Side-chain substitutions in a minibinder against an ASCH domain-containing protein

The target is an ASCH domain-containing protein, or possibly one domain of it, with this sequence: MADLHLALKGEYFDAIKAGTKTEEYRLCTPYWMKRLASPFGLYDRIVLTRGYPHHDDADRRLVLPWQGYTIKQITHPHFGPDPVTVYAIGVRIDDMGHR

Its site combines strands, helices and loops, and mixes aromatic with positively charged side chains. The 94-residue minibinder starts from this sequence: GPRITIRPAEVDGEPYVVIEQADGTEIIIPLDNAVSDPENLTAEARREGDDYRAELEDPNGDTVEFNFSPGEKISLLPEDAELTVSEEPIYEVN

A model of the two together, with the target as the first chain:
């Protein structure tokens, strides 16, 4: 079993770490279909980074259990003015362990 | 000193970068959502202590920093991915 690694813009990473952003979006493309669609649950964990920090920089890394994804249609400035279909990857922080 | 080249790359339209060090060691990483205009990146790398720091920037002011040790090999390609690497580097130094 493997980890899914996603590098994020600082504002998206910071929002996930703060608990205000609970989903991370990727377009439904052949690339993301290959990385995310698996009949056996491909990943144990998701590793989110603020950019590409050194291995020892724990403040810029979040390791979460793999929470799966849903498919939804959204409108988001990052993807342009029209609605797009995305994988919505769960990135919820566990309340019981966080401050 | 060590030679660093940075080349844009892609897999199925998803942006990547390839950083090649003097010993031929490659670092292959996806950019994901870290920048919004990956076709117009600029890049620099410099020594930072015992490590190197690479910084990529797009025209919208998005920046990505990547820190690595000399000789570090990292490849985040999906299995069976076909990586297409640009012939022209966006950064090259000896």

On the target, Tyr31 and Trp32 form an aromatic patch on a helix, His5 to Leu8 lie along a strand, and Tyr52 and His54 sit in a loop. All structures and binding effects here are computed and still await experimental testing. Each step is compared with the parent sequence, meaning the best design so far.

Step 1 is Asp12Arg, at a binder loop residue that rests against the target's Tyr31. It yields a binder predicted to grip the target far less firmly than the parent sequence, and is dropped. No reliable bound arrangement emerges. One possible cause is that arginine brings positive charge near the target's Lys34.

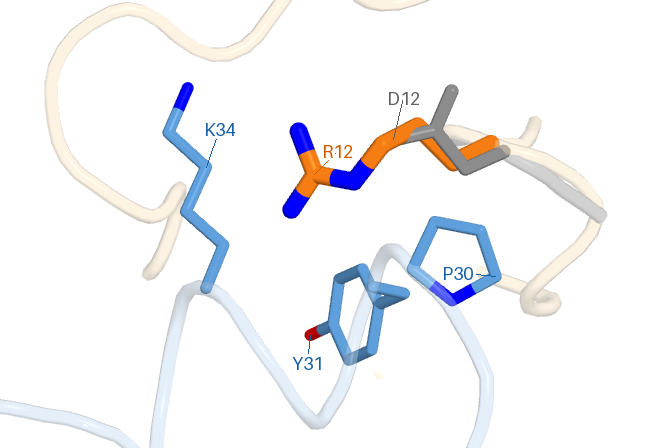
Asp12Arg is overlaid on the parent complex, with the old side chain in gray, the new one in orange, and target Pro30, Tyr31 and Lys34 in blue. The close-ups each come from a single predicted structure, whose polar contacts are dashed; the text follows the consensus of the predictions, so the two can differ.

Step 2, Glu14Asp, shortens a side chain on binder strand 2 that lies against the target's Tyr31 and Trp32 and hydrogen-bonds to the latter. It appears to impair predicted binding severely, so glutamate stays. The variant cannot be placed with confidence. Since the charge is unchanged, reach is probably what matters.

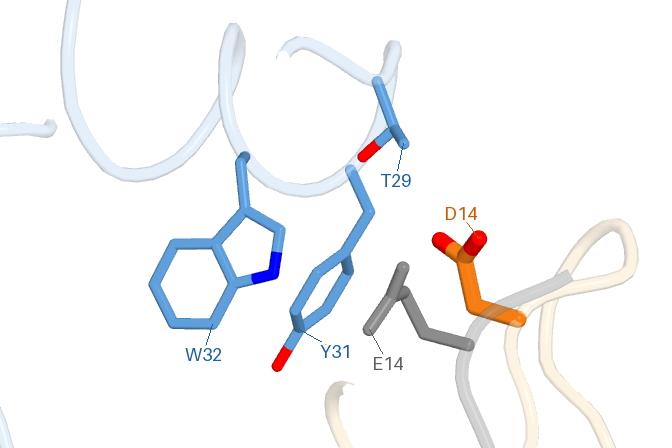
Glu14Asp is shown with target Thr29, Tyr31 and Trp32.

Step 3 is Asp32Ile. This binder loop aspartate hydrogen-bonds to the backbone of the target's Ala7 and forms a salt bridge with its Arg35. With isoleucine, the binder is expected to bind far less readily, and the substitution is discarded. Its docking is uncertain, but a hydrocarbon side chain can make neither polar interaction, which may explain the loss.

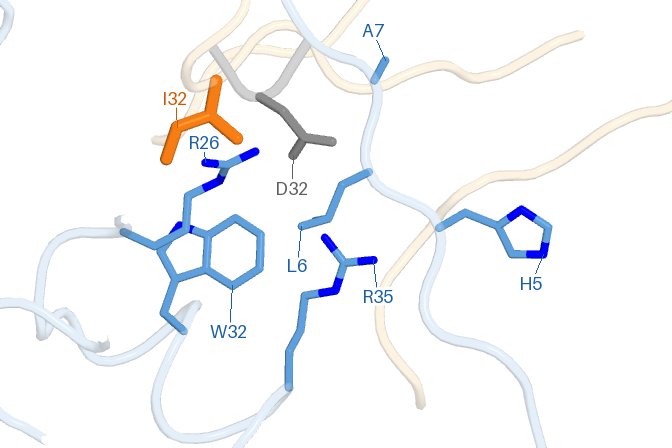
Asp32Ile is overlaid on the parent complex near target Ala7, Trp32 and Arg35.

Step 4, Asn33Asp, alters a binder loop residue that touches the target's Tyr12 and Arg26 and hydrogen-bonds to its Glu24. Binding is estimated to be about unchanged, and asparagine stays. The aspartate still touches target Tyr12, makes backbone hydrogen bonds with Ala7 and Lys9, and hydrogen-bonds to His78. Its negative charge lies near Glu24, however, so repulsion may cancel the gains.

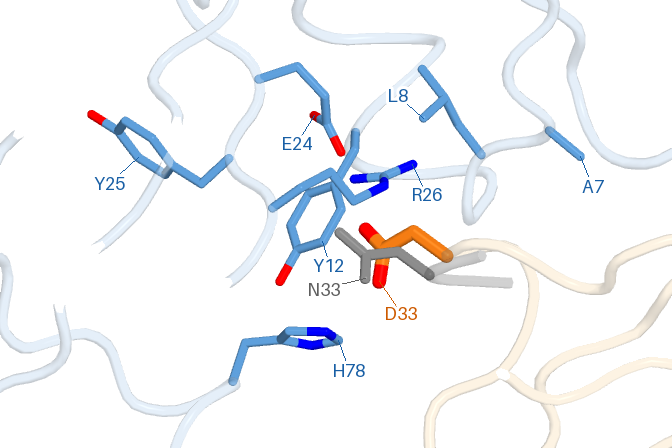
Asn33Asp is shown with target Ala7, Tyr12, Glu24 and His78.

Step 5 is Phe66Ile, on binder strand 6, where the phenylalanine meets the target's Tyr52. Carrying isoleucine, the binder is predicted to attach more firmly, and this becomes the parent sequence. Ile66 keeps the Tyr52 contact, while binder Val64 loses it. The contacts do not explain the gain, though a smaller hydrophobic group may fit more easily.

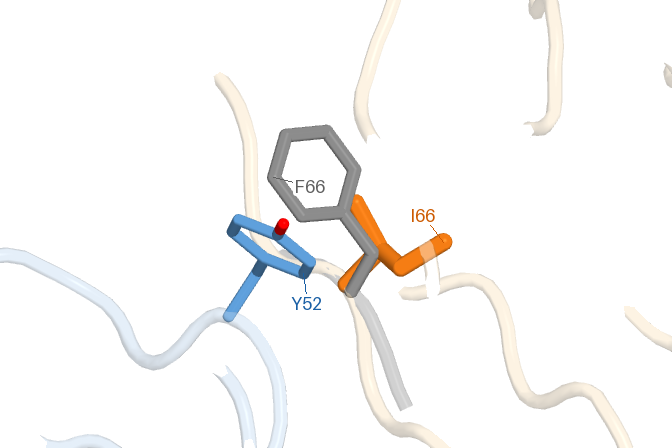
Phe66Ile is shown beside target Tyr52.

Step 6 is Tyr16Trp + Glu65Lys. Binder Tyr16, on strand 2, touches and hydrogen-bonds to target Tyr31. Binder Glu65, on strand 6, pairs backbone to backbone with target Tyr52 and forms a salt bridge with Arg60. The pair yields a binder with a far weaker predicted grip and is dropped. No dependable complex results. Lysine may repel Arg60, or tryptophan may be too bulky; this step cannot separate the two.

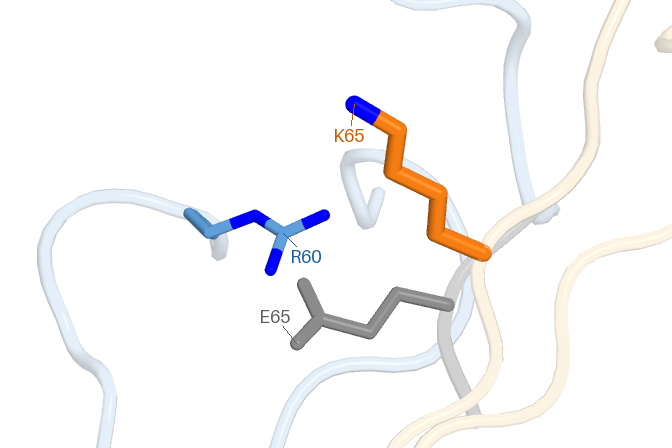
Glu65Lys is shown beside target Arg60.

Step 7, Asp32Met, replaces the binder aspartate that now touches target Trp32 as well as bonding to Ala7 and Arg35. It appears to impair modelled binding and is not kept. Methionine lies against target Leu6 and Trp32, but this nonpolar contact seems a poor trade for a hydrogen bond and a salt bridge.

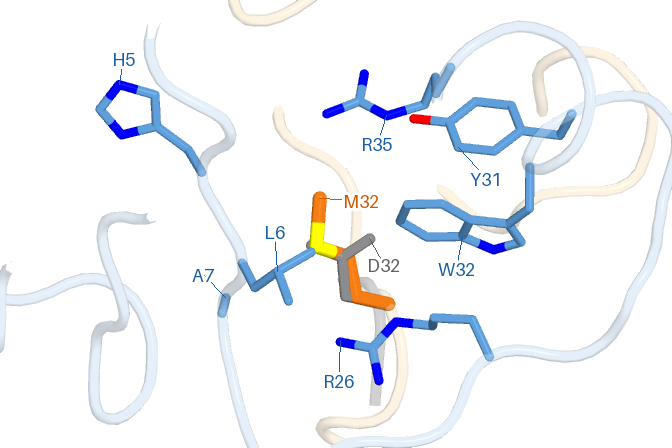
Asp32Met is shown with target Leu6, Ala7, Trp32 and Arg35.

Step 8, Glu65Arg, reverses the binder charge that pairs with target Arg60. The binder is now expected to bind far less readily, so glutamate remains. Its position on the target is unresolved. Putting two positive side chains where a salt bridge stood is the likely problem.

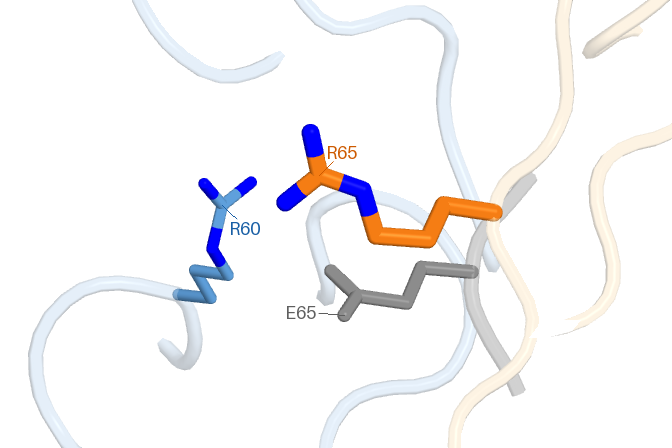
Glu65Arg is shown beside target Arg60.

Step 9 is Pro30Ala, on binder strand 3, where the proline's backbone hydrogen-bonds to target Tyr52. The substitution is estimated to diminish binding and is set aside. Alanine keeps that bond, so the contacts offer no explanation. Proline's ring restricts the backbone and may help hold it in a suitable shape.

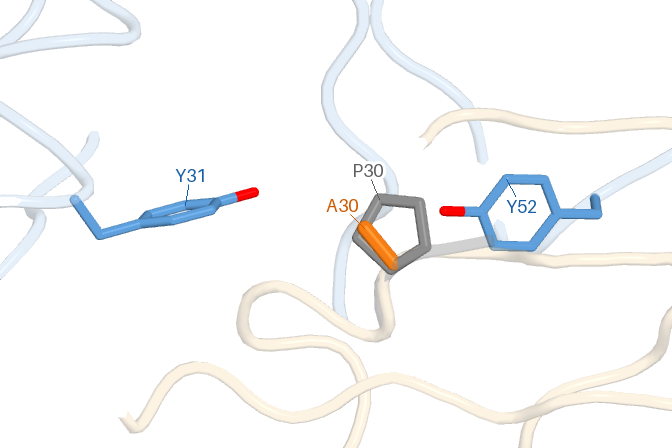
Pro30Ala is shown with target Tyr31 and Tyr52.

Step 10 is Asn33Trp + Glu65Gln. Binder Asn33 hydrogen-bonds to target Glu24 and the Lys9 backbone and touches Tyr12 and Arg26, while binder Glu65 holds Tyr52 and Arg60. Carrying both substitutions, the binder is predicted to attach far less firmly, and neither is kept. Tryptophan meets target Arg26, His78 and Phe79 without the old hydrogen bonds, glutamine only grazes Tyr52, and binder Glu14 loses its packing against target Trp32. Lost polar bonds at either position could be responsible.

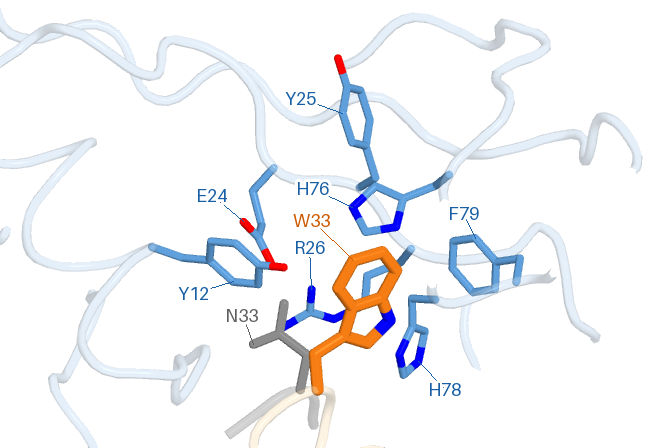
Asn33Trp is shown with target Glu24, Arg26, His78 and Phe79.

Step 11, Ile29Leu, changes a residue on binder strand 3 that leans on target Tyr52. It yields a binder predicted to grip far more firmly, which becomes the parent sequence. Leucine also contacts Tyr52, and binder Glu65 now lies against target Arg60. These small differences hardly explain so large a gain, but branching one carbon farther from the backbone may suit the ring better.

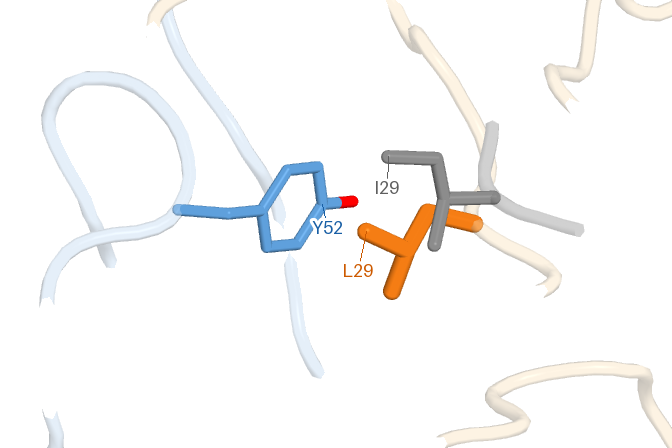
Ile29Leu is shown beside target Tyr52.

Step 12 is Asp32Leu. In the current parent sequence, the aspartate touches target Leu6 and Trp32 and hydrogen-bonds to the Ala7 backbone. Leucine appears to impair predicted binding and is dropped. It touches all three but makes no hydrogen bond. Binder Ala34 also loses contact with target Ala7 and Leu8, and Glu65 its packing against Arg60. Similar size apparently cannot replace a hydrogen-bond acceptor.

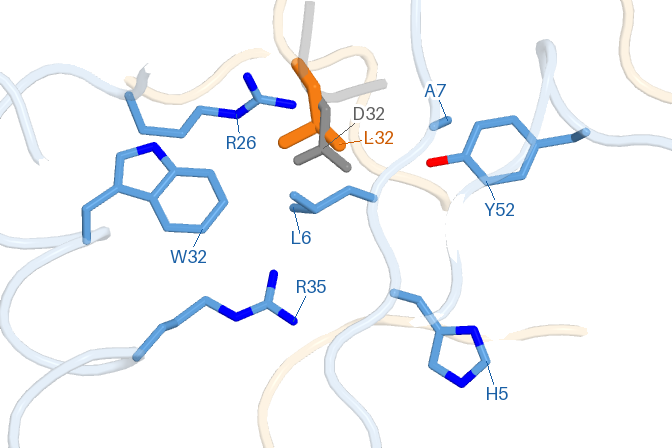
Asp32Leu is shown with target Leu6, Ala7 and Trp32.

Step 13, Asp32Met + Glu65Met, removes the binder carboxylates that engage target Ala7 and Arg60. The binder is now expected to bind far less readily, and the parent sequence stands. Met32 touches target Leu6, Ala7 and Trp32, while Met65 keeps the backbone bond to Tyr52 and rests against Arg60. Packing survives, so the missing Ala7 hydrogen bond and Arg60 salt bridge are the likely costs, in unknown proportion.

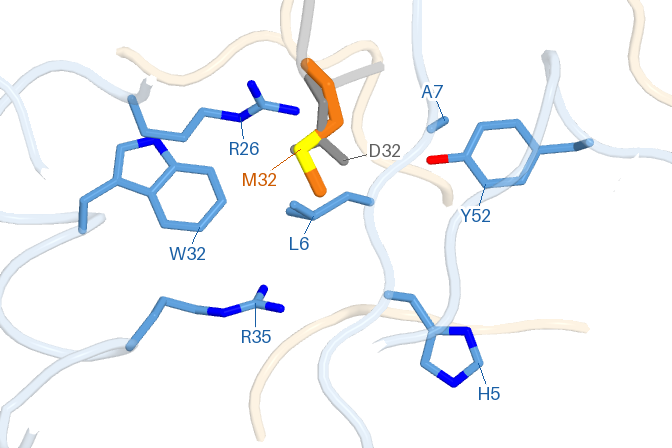
Asp32Met is shown among target Leu6, Ala7, Arg26 and Trp32.

Step 14, Asp12Tyr, returns to the binder loop residue against target Tyr31. Computed binding is about the same, so aspartate stays. The new tyrosine only brushes Tyr31. Negative charge therefore seems dispensable here, which suggests that arginine's positive charge is the trouble in step 1.

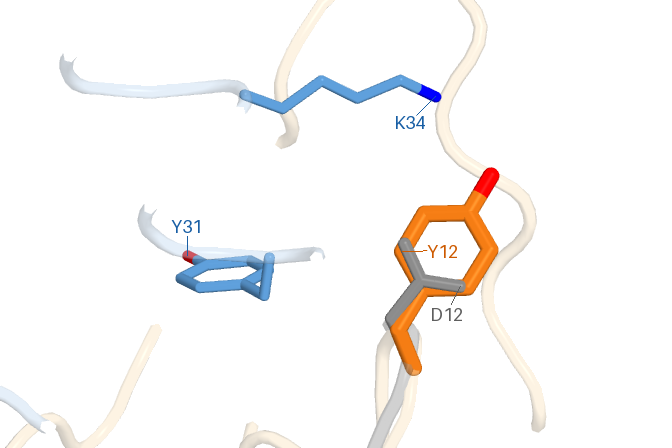
Asp12Tyr is shown with target Tyr31 and Lys34.

Step 15 is Asp51Asn, on binder strand 5, where the aspartate hydrogen-bonds to target His54. Carrying asparagine, the binder is predicted to attach about as firmly, and the parent sequence is unchanged. The amide keeps the bond and also rests against His54. Binder Asn67 gains a hydrogen bond to the target's Tyr52 backbone, while Glu65 loses its packing against Arg60. Hydrogen bonding probably matters more than charge at this position.

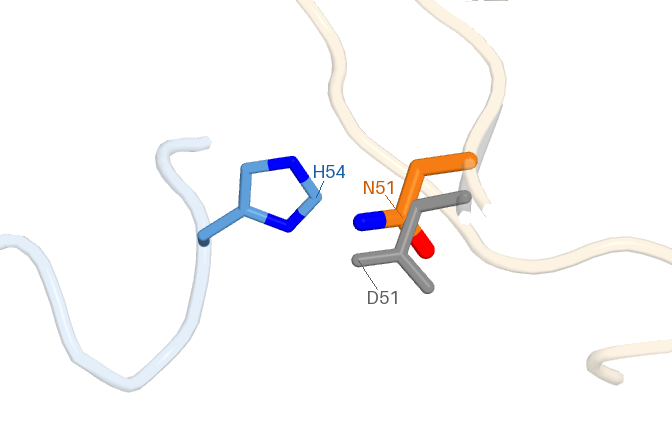
Asp51Asn is shown beside target His54.

Step 16, Pro30Ile, replaces the binder proline whose backbone bonds to target Tyr52. It yields a binder modelled to grip less firmly and is discarded. Isoleucine keeps the bond and reaches target Tyr31 and Trp32. Binder Asp32 gains contact and a salt bridge with target Arg26, but Ala34 no longer packs against Ala7, nor Glu65 against Arg60. As with alanine, losing proline's rigidity may be the cost, even with added contacts.

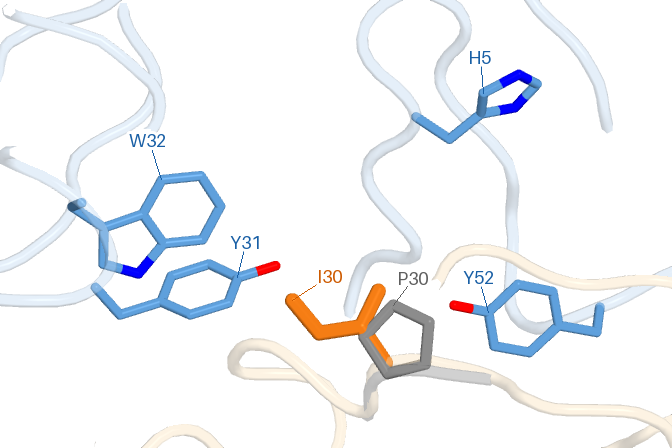
Pro30Ile is shown with target Tyr31, Trp32 and Tyr52.

Step 17 is Leu29Trp + Asp32Tyr. Binder Leu29 contacts target Tyr52, and binder Asp32 engages target Leu6, Ala7 and Trp32. The pair appears to impair computed binding greatly and is not carried forward. There is no trustworthy bound structure. Either large ring could crowd the interface, and the aspartate's hydrogen bond is presumably lost too.

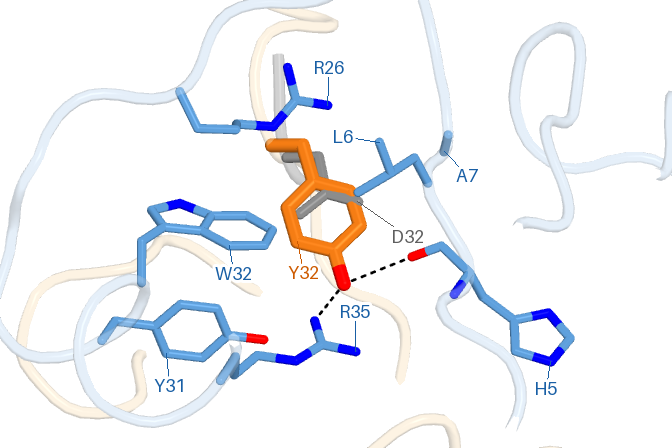
Asp32Tyr is shown with target Leu6, Ala7, Arg26 and Trp32.

Step 18, Ile66Ser, puts a small polar residue where the binder's isoleucine meets target Tyr52. The binder is now predicted to bind far less readily, so isoleucine stays. Serine scarcely reaches the ring. Binder Pro30 and Val64 pick up Tyr52 contacts and Asp32 forms a salt bridge with target Arg26, while Ala34 and Glu65 lose packing. These shifts apparently cannot replace a hydrophobic side chain at position 66.

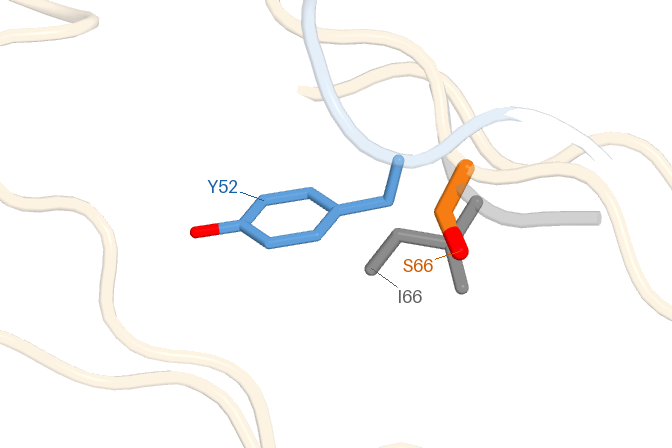
Ile66Ser is shown beside target Tyr52.

Step 19 is Tyr16Phe + Ala34Leu. Binder Tyr16 touches and hydrogen-bonds to target Tyr31, and Ala34, in a binder loop, touches target Ala7 and Leu8. The pair is estimated to boost binding and is kept. Phenylalanine retains the Tyr31 contact without the hydrogen bond, while leucine keeps alanine's contacts and extends to target Lys9 and Tyr52. Binder Asp32 gains contact and a salt bridge with target Arg26, Asn33 meets target Phe79 but loses its bond to Glu24, and Glu65 loses its packing against Arg60. Leucine may fill spare room, but neither substitution is tested alone, so the credit belongs to the pair.

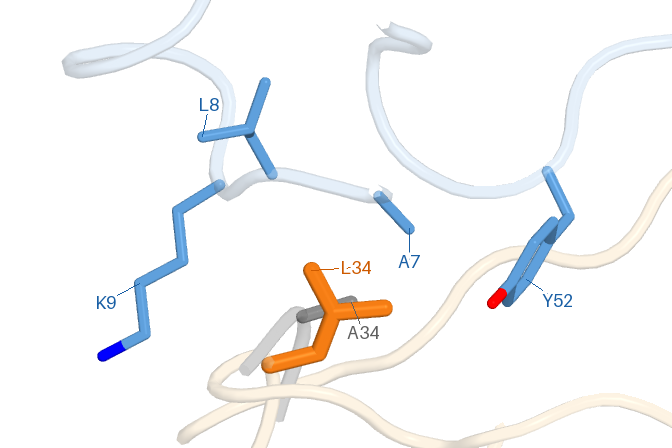
Ala34Leu is shown with target Ala7, Leu8, Lys9 and Tyr52.

The best design overall carries Tyr16Phe + Ile29Leu + Ala34Leu + Phe66Ile. It is predicted to bind far better than the starting design, and its interface is modelled with confidence. Its sequence is: GPRITIRPAEVDGEPFVVIEQADGTEIILPLDNLVSDPENLTAEARREGDDYRAELEDPNGDTVEINFSPGEKISLLPEDAELTVSEEPIYEVN

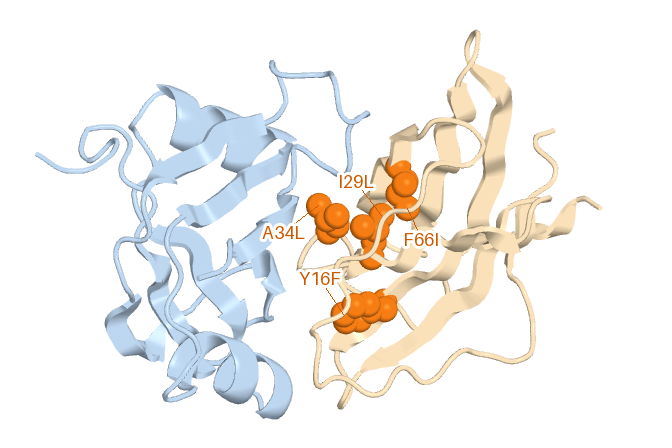
The whole final complex shows the target in pale blue and the binder in pale orange, with side chains that differ from the start as orange spheres.

Against this target, the predictions favor medium-sized aliphatic side chains around its Tyr52: leucine at binder position 29, isoleucine at 66 and, tested only together with Phe16, leucine at 34. Backbone hydrogen bonds from binder positions 30, 65 and 67 hold the same tyrosine, with proline preferred at 30. The target's Tyr31 and Trp32 patch suits a full-length glutamate at binder position 14 and accepts phenylalanine at 16.

The predictions also favor keeping the binder's polar anchors: Asp32 for the target's Ala7 backbone and nearby arginines, and Glu65 for its Arg60. Binder positions 33 and 51 accept either asparagine or aspartate, and 12 tolerates tyrosine. The changes to avoid are positive charge at 12 or 65, a shorter acid at 14, hydrophobic replacements at 32 and a small polar residue at 66. Tryptophan at 16, 29 or 33 also deserves caution, although each is seen only alongside another substitution.